A glutamate on a helix of a Pseudomonas TetR family transcriptional regulator sits at the heart of this target's site, ringed by light-chain side chains of the binder, an antibody Fv.

Target: MAFDRTQQLEQALLAVIAAATKMGVSSDALCAEAVGGLMADRNWQWSLSEHKHGAADEIEEALTKYLLAGVAKSPPTYRESPLL

Starting design: VH: DVQLQESGPSLVKPSQTLSLTCSVTGDSVTSGLWSWIRKFPGNRLEYMGYVLNSGNTYYNPSLKSRISITRDTSKNQYYLDLNSVTTEDTATYYCANGKGSYWGQGTLVTVSA VL: DIVLTQSPATLSVTPGNSVSLSCRASQSVYIFLHWYQQKSHESPRLLIKYASARYSGIPSRFSGSGSGTDFTLSINSVETEDFGMYFCQQSLYPPFTFGGGTKLEIK

Predicted structure:
Amino acid sequence: MAFDRTQQLEQALLAVIAAATKMGVSSDALCAEAVGGLMADRNWQWSLSEHKHGAADEIEEALTKYLLAGVAKSPPTYRESPLL
Amino acid sequence: DVQLQESGPSLVKPSQTLSLTCSVTGDSVTSGLWSWIRKFPGNRLEYMGYVLNSGNTYYNPSLKSRISITRDTSKNQYYLDLNSVTTEDTATYYCANGKGSYWGQGTLVTVSA
Amino acid sequence: DIVLTQSPATLSVTPGNSVSLSCRASQSVYIFLHWYQQKSHESPRLLIKYASARYSGIPSRFSGSGSGTDFTLSINSVETEDFGMYFCQQSLYPPFTFGGGTKLEIK
């Protein structure tokens, strides 16, 4: 998978979380429900049990980034990484 | 498999800067969250901070402006700088991935005159 | 900060018996509560993620339960290799925090 696709999927996940919050759904409750469903092997037709841990981890990481954006109003950017 | 390894001095004098390196193999430091965690004498663990895939950082407020986490993507390493250390910063320092599934071996750093 | 209170601080057990370790959060962390084991001179080892999901390679004698503020790690039929420190950790609200630990020791 190309690096751009990984970035696109992450940004898509963050956008869905942000949109849900704007619609009145708590981001932590949303992500807890999603992770809980993955861990319980809920029959969502498209979910695969072999990917549940990895998918749950991506949701948790996205939630962390989402919440940090709300908490870190002036984050230090010393020695900024050349990610882009 | 992902492997992390801390390196740096084992002894630092008070008021100096503690500087550590985490070398990562098997995954990219530009992927996900990368953390520094320390364990004090008496088994208390503290999450010190993270660097995100964007390069942005989050620091535990308990460390305020003393902490800096940076990375070098070309070397696949990330770093901890802790300024103005005191004997209370004596701890075993770990680097870990954000998922908590991979940890370095830990390095004991003693702060004493 | 979210405070995680682990009890008991020390738990003495004869190998073969079962134990339960408690972790209580100062406010709800939903299922974003994880359990680690740390033996002497080793790095922490992830046992349970998301309150109840065993991590890859973790023996089935380890199980986790709870949500919200009250969490339990259960070890059925403790083996001699299980002695050491156990920590809970929350990953919902920064800064992420650990509990004070429970020491599991031979009786």

That glutamate is E60. Target residues carry no prefix, while H: and L: mark the binder's heavy and light chains, each numbered sequentially. Every structure and binding outcome here is computed, not measured.

## Candidate 1

H:G55 has no steady target contact, and L:Y93 hydrogen-bonds to D28. H:G55→A with L:Y93→D: keep or toss?

Result: Toss; predicted binding is far worse than the starting design's, and no reliable pose emerges. Aspartate may repel D28, or the heavy-chain loop may need glycine's flexibility.

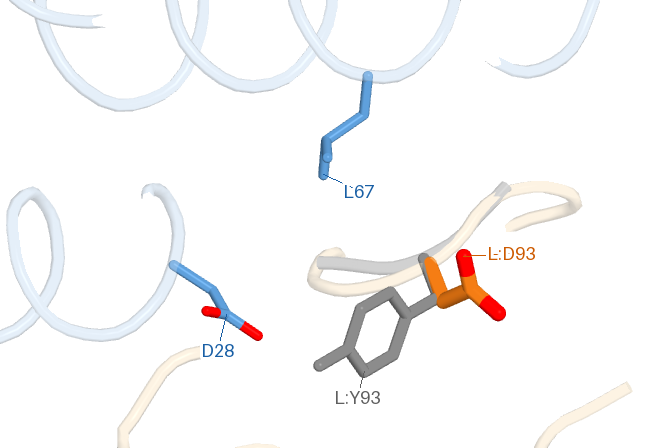
L:Y93→D overlaid on the earlier pose near D28 and L67, with the old side chain gray, the new one orange and target residues blue. Only one of the repeated predictions is pictured each time, with dashes for its possible hydrogen bonds; only those that persist from model to model count as bonds in the text.

## Candidate 2

H:K99 rests against D57, while H:G55 lacks a steady partner. Would I regret ordering H:G55→W with H:K99→E?

Result: Probably; predicted binding gets far worse, and the binder cannot be placed with confidence. Glutamate near acidic D57 and a bulky replacement for glycine are both plausible causes.

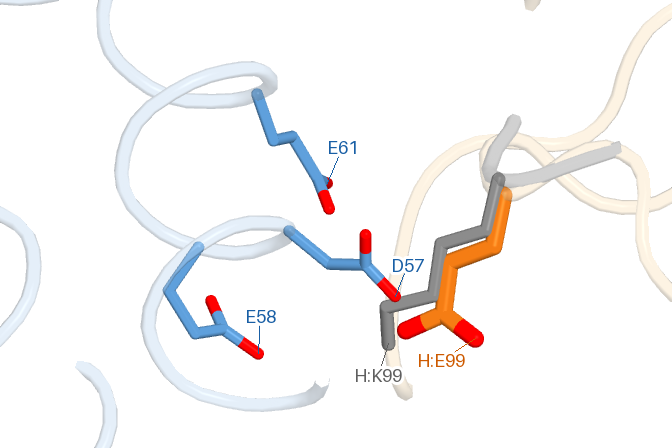
H:K99→E overlaid on the earlier pose, beside D57, E58 and E61.

## Candidate 3

H:G98 makes no lasting contact, and L:S91 hydrogen-bonds to E60. Does H:G98→R with L:S91→G weaken or strengthen the association?

Result: It strengthens the predicted association, and both replacements enter the running best. H:R98 forms a salt bridge with E60 and a hydrogen bond to T64, while L:G91 only grazes them. H:L33 gains contact with K65, and H:L52 eases off L68. Arginine probably supplies a welcome positive charge, with glycine perhaps making room, but neither is tested alone.

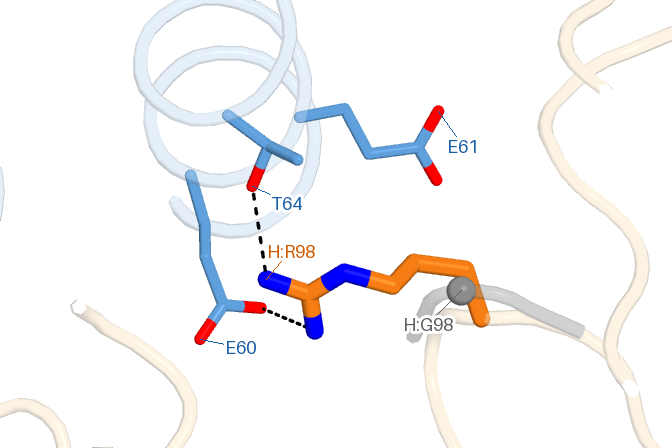
H:G98→R with E60, E61 and T64.

## Candidate 4

L:I31 leans on V35. Would the binder bind better or worse after L:I31→V?

Result: Neither; predicted binding is similar, so isoleucine stays. Valine still meets V35, and H:L52 regains L68. Isoleucine's extra carbon seems dispensable.

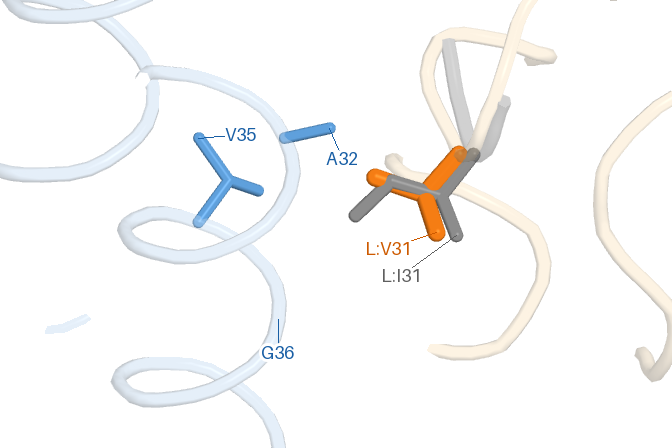
L:I31→V with A32, V35 and G36.

## Candidate 5

L:Y30 lies across D28, A29 and A32. Would you expect L:Y30→H to loosen the binder's hold?

Result: No, the modelled hold is about the same, and tyrosine stays. Histidine covers the same residues and adds a hydrogen bond to D28, which may merely replace one with water.

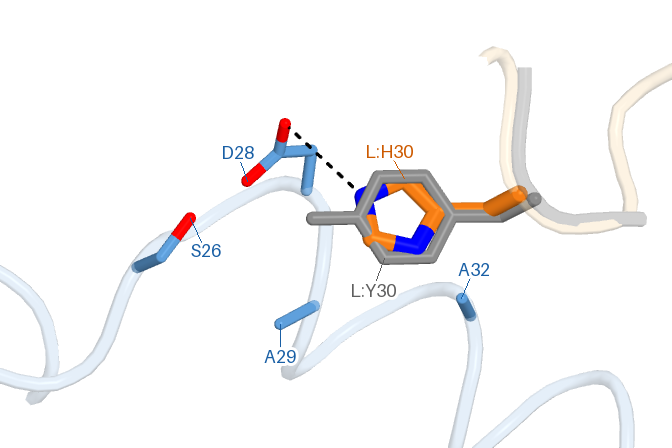
L:Y30→H with D28, A29 and A32.

## Candidate 6

H:N56, in CDR-H2, has no steady target partner. H:N56→D: keep or toss?

Result: Either. Predicted binding is essentially unaffected, and the running best stands. Aspartate finds no partner either, which likely explains the indifference.

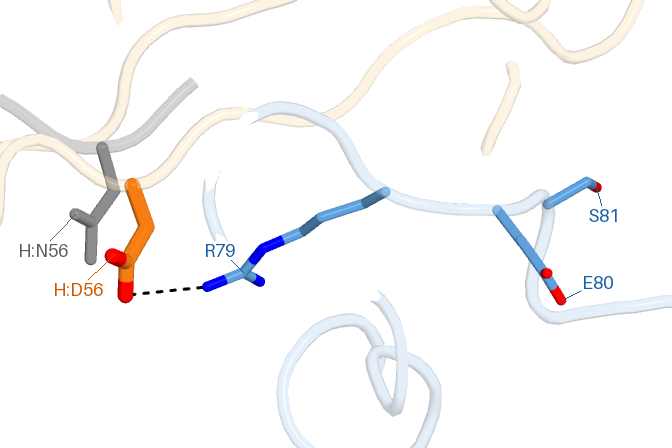
H:N56→D with R79, E80 and S81.

## Candidate 7

H:L52, in the same loop, only brushes K65 and L68. Is H:L52→D something I'd regret ordering?

Result: No, it improves predicted binding and joins the running best. Aspartate settles against K65 in a salt bridge. The pose shifts: H:R98 reaches E61, H:L33 leaves K65, and L:Y50 loses its hydrogen bond to E60. Trading an underused hydrophobic side chain for a complementary charge probably drives the gain.

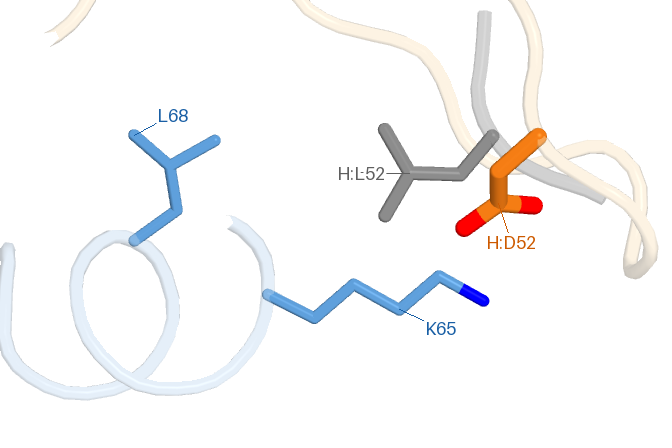
H:L52→D with K65 and L68.

## Candidate 8

L:F96, in CDR-L3, presses against T64. Does L:F96→T weaken or strengthen the association?

Result: It weakens the predicted association, so phenylalanine stays. Threonine has no steady contact. H:Y50 also leaves T64, H:N53 loses its hydrogen bond to K65, and H:R98 fits less closely against E60. New contacts, from L:G91 and L:P94 to T64 and from H:N56 to R79, apparently cannot compensate. The ring likely supports the surrounding interface.

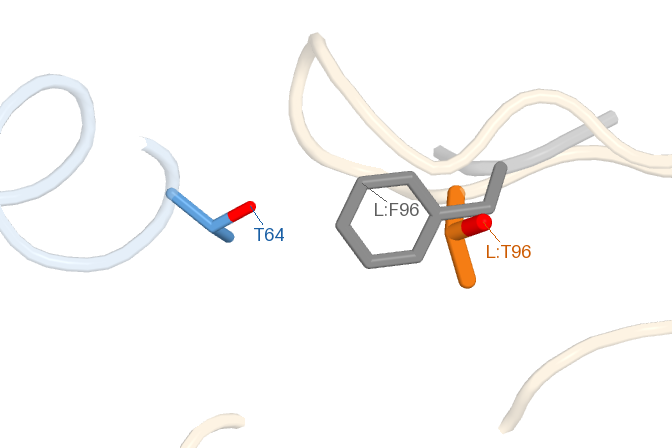
L:F96→T with T64.

## Candidate 9

L:F32 nestles among C31, A32, V35, E60 and L63. Would the binder bind better or worse after L:F32→I?

Result: Worse, by prediction, and the replacement is dropped. Isoleucine reaches only V35 and E60, although L:Y50 recovers its hydrogen bond to E60. This largely hydrophobic patch seems to need a broad ring to span it.

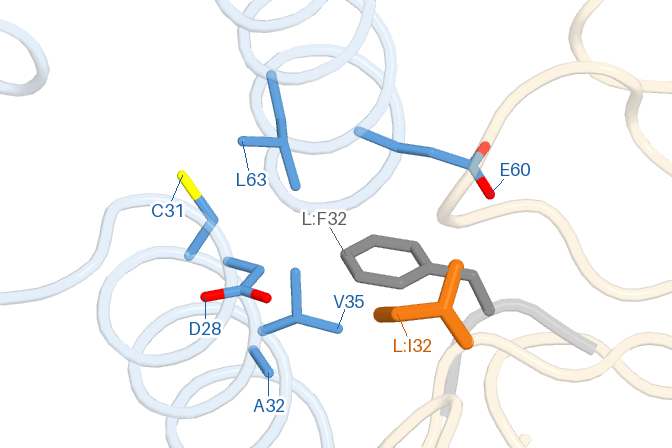
L:F32→I with C31, A32, V35, E60 and L63.

## Candidate 10

H:N53 hydrogen-bonds to E10 and K65, while L:Y55 has no lasting contact. Would you expect H:N53→F with L:Y55→L to loosen the hold?

Result: No, the computed hold is similar, and neither is carried forward. H:F53 gives up those bonds and skims F3, L:L55 stays unengaged, and H:R98 loses some packing against E60. The contacts do not explain why these losses cost so little.

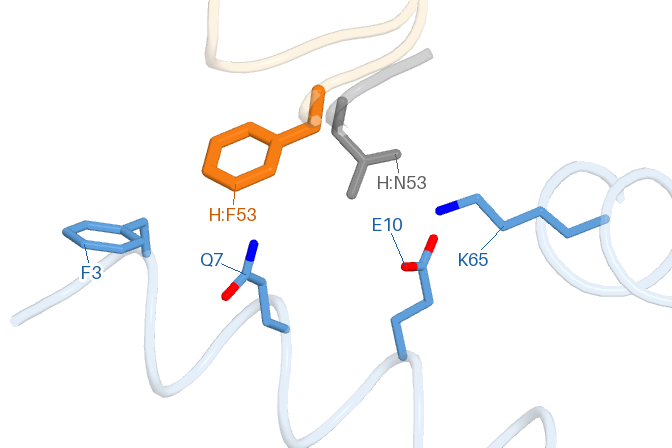
H:N53→F with F3, E10 and K65.

## Candidate 11

H:K99 now lies against D57 and E61 and forms salt bridges with E58 and E61. L:R54 makes a backbone hydrogen bond to the target's H53. H:K99→E with L:R54→M: keep or toss?

Result: Toss; predicted binding worsens. Methionine preserves the backbone bond, but H:E99 puts negative charge beside D57 and E61, and H:R98 slips off E61. Charge reversal is the likelier cause, though it is not isolated.

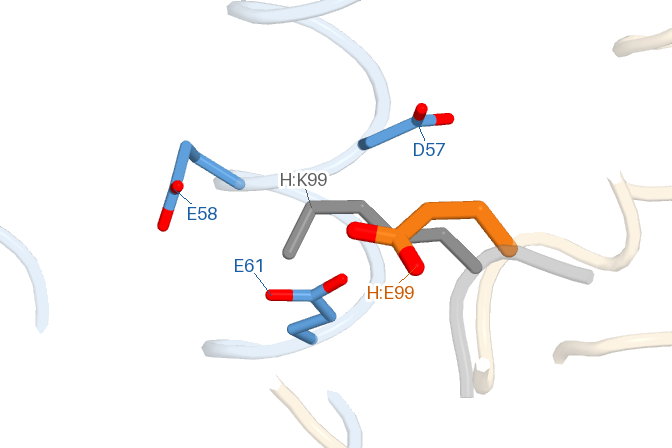
H:K99→E with D57, E58 and E61.

## Candidate 12

L:F32 spans C31, A32, V35, E60 and L63, and L:P94 sits against L68. Would I regret ordering L:F32→M with L:P94→R?

Result: Probably; predicted binding gets far worse. Methionine retains only V35, and arginine scarcely reaches L68. H:Y58 loses L68 too, while H:R98 loses its packing and H:K99 its salt bridge with E61. Disturbing both hydrophobic patches may unsettle the whole interface, but the blame cannot be divided.

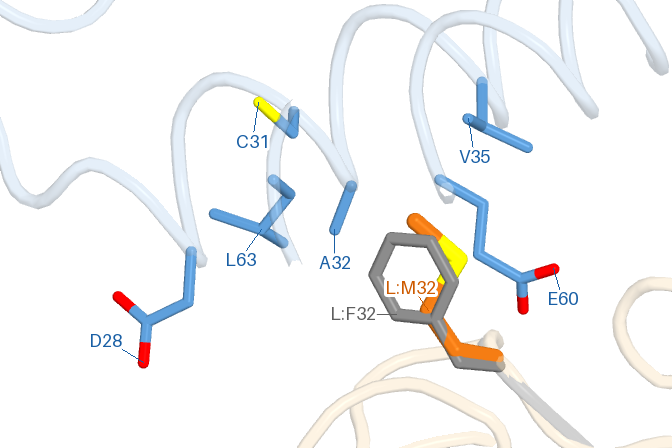
L:F32→M with C31, A32, V35, E60 and L63.

## Candidate 13

L:L92 touches L63. Does L:L92→I weaken or strengthen the association?

Result: It is predicted to do neither, so leucine stays. Isoleucine keeps L63 and adds D28, perhaps offsetting the contacts lost from H:Y50 to T64 and from H:D52 and H:N53 to K65.

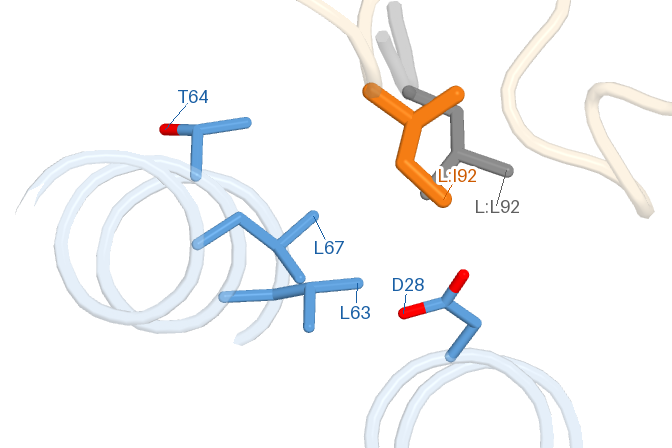
L:L92→I with D28, L63, T64 and L67.

## Candidate 14

L:Y93 hydrogen-bonds to D28 and lies against it and L67. Would the binder bind better or worse after L:Y93→H?

Result: Neither; binding is expected to be similar, and tyrosine stays. Histidine misses L67, and L:L92 loses L63, but the preserved bond and packing with D28 may suffice.

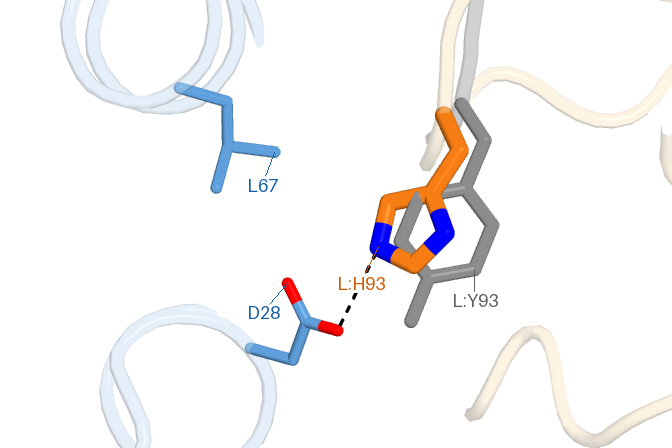
L:Y93→H with D28 and L67.

## Candidate 15

L:Y93 again starts against D28 and L67. Would you expect L:Y93→K to loosen the hold?

Result: No, the modelled hold is roughly unchanged, and the running best stands. Lysine forms a salt bridge with D28, possibly balancing the loss of the ring's packing and of L:L92's contact with L63.

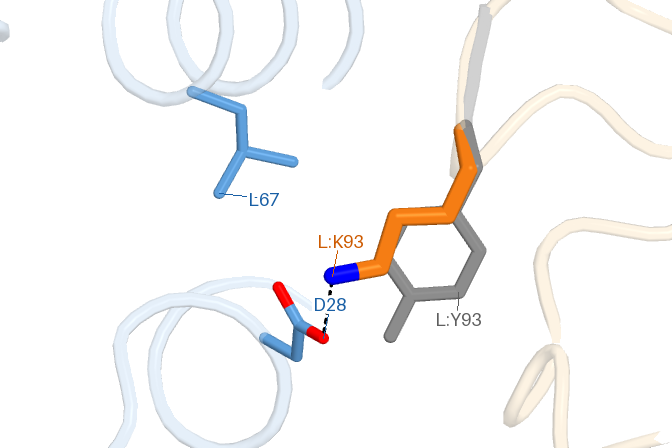
L:Y93→K with D28 and L67.

## Candidate 16

Neither H:T30 nor L:Y55 touches the target steadily. H:T30→G with L:Y55→R: keep or toss?

Result: Either. Predicted binding is about the same, and neither is adopted. H:G30 grazes F3, and L:R55 forms a salt bridge with D57 while H:K99 loses its own with E61. One charge pair may simply substitute for another.

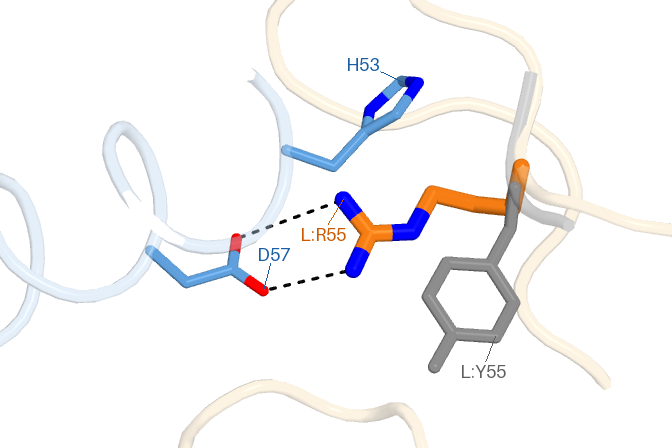
L:Y55→R with the target's H53 and D57.

## What does this target want?

The overall best is candidate 7, which carries H:L52→D, H:G98→R and L:S91→G and is predicted to bind far better than the start.

Final design: VH: DVQLQESGPSLVKPSQTLSLTCSVTGDSVTSGLWSWIRKFPGNRLEYMGYVDNSGNTYYNPSLKSRISITRDTSKNQYYLDLNSVTTEDTATYYCANRKGSYWGQGTLVTVSA VL: DIVLTQSPATLSVTPGNSVSLSCRASQSVYIFLHWYQQKSHESPRLLIKYASARYSGIPSRFSGSGSGTDFTLSINSVETEDFGMYFCQQGLYPPFTFGGGTKLEIK

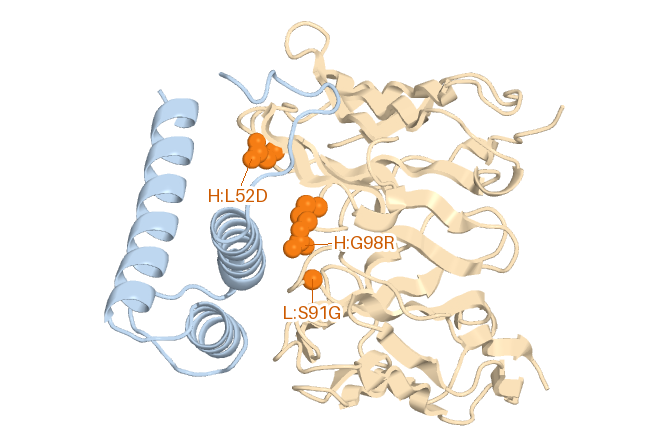
The final complex, with the target pale blue, the binder pale orange and side chains that differ from the start as orange spheres.

The predictions favor matching charge locally. The acidic stretch of D57, E58, E60 and E61 suits positive side chains: H:R98 (tested only alongside L:G91), H:K99 and the unvaried L:K49. Nearby K65 suits aspartate at H:52.

They also favor aromatic rings at L:32, against the patch around V35 and L63, and at L:96, against T64. Near D28 there is more freedom: tyrosine or histidine serves at L:30, and tyrosine, histidine or lysine at L:93. An extra hydrogen bond or salt bridge does not by itself ensure a predicted gain.

The predictions argue against giving up the ring of L:F32 or L:F96. Less certainly, because these replacements come only in pairs, they also disfavor acids at H:99 or L:93, replacing H:G55, and arginine at L:94.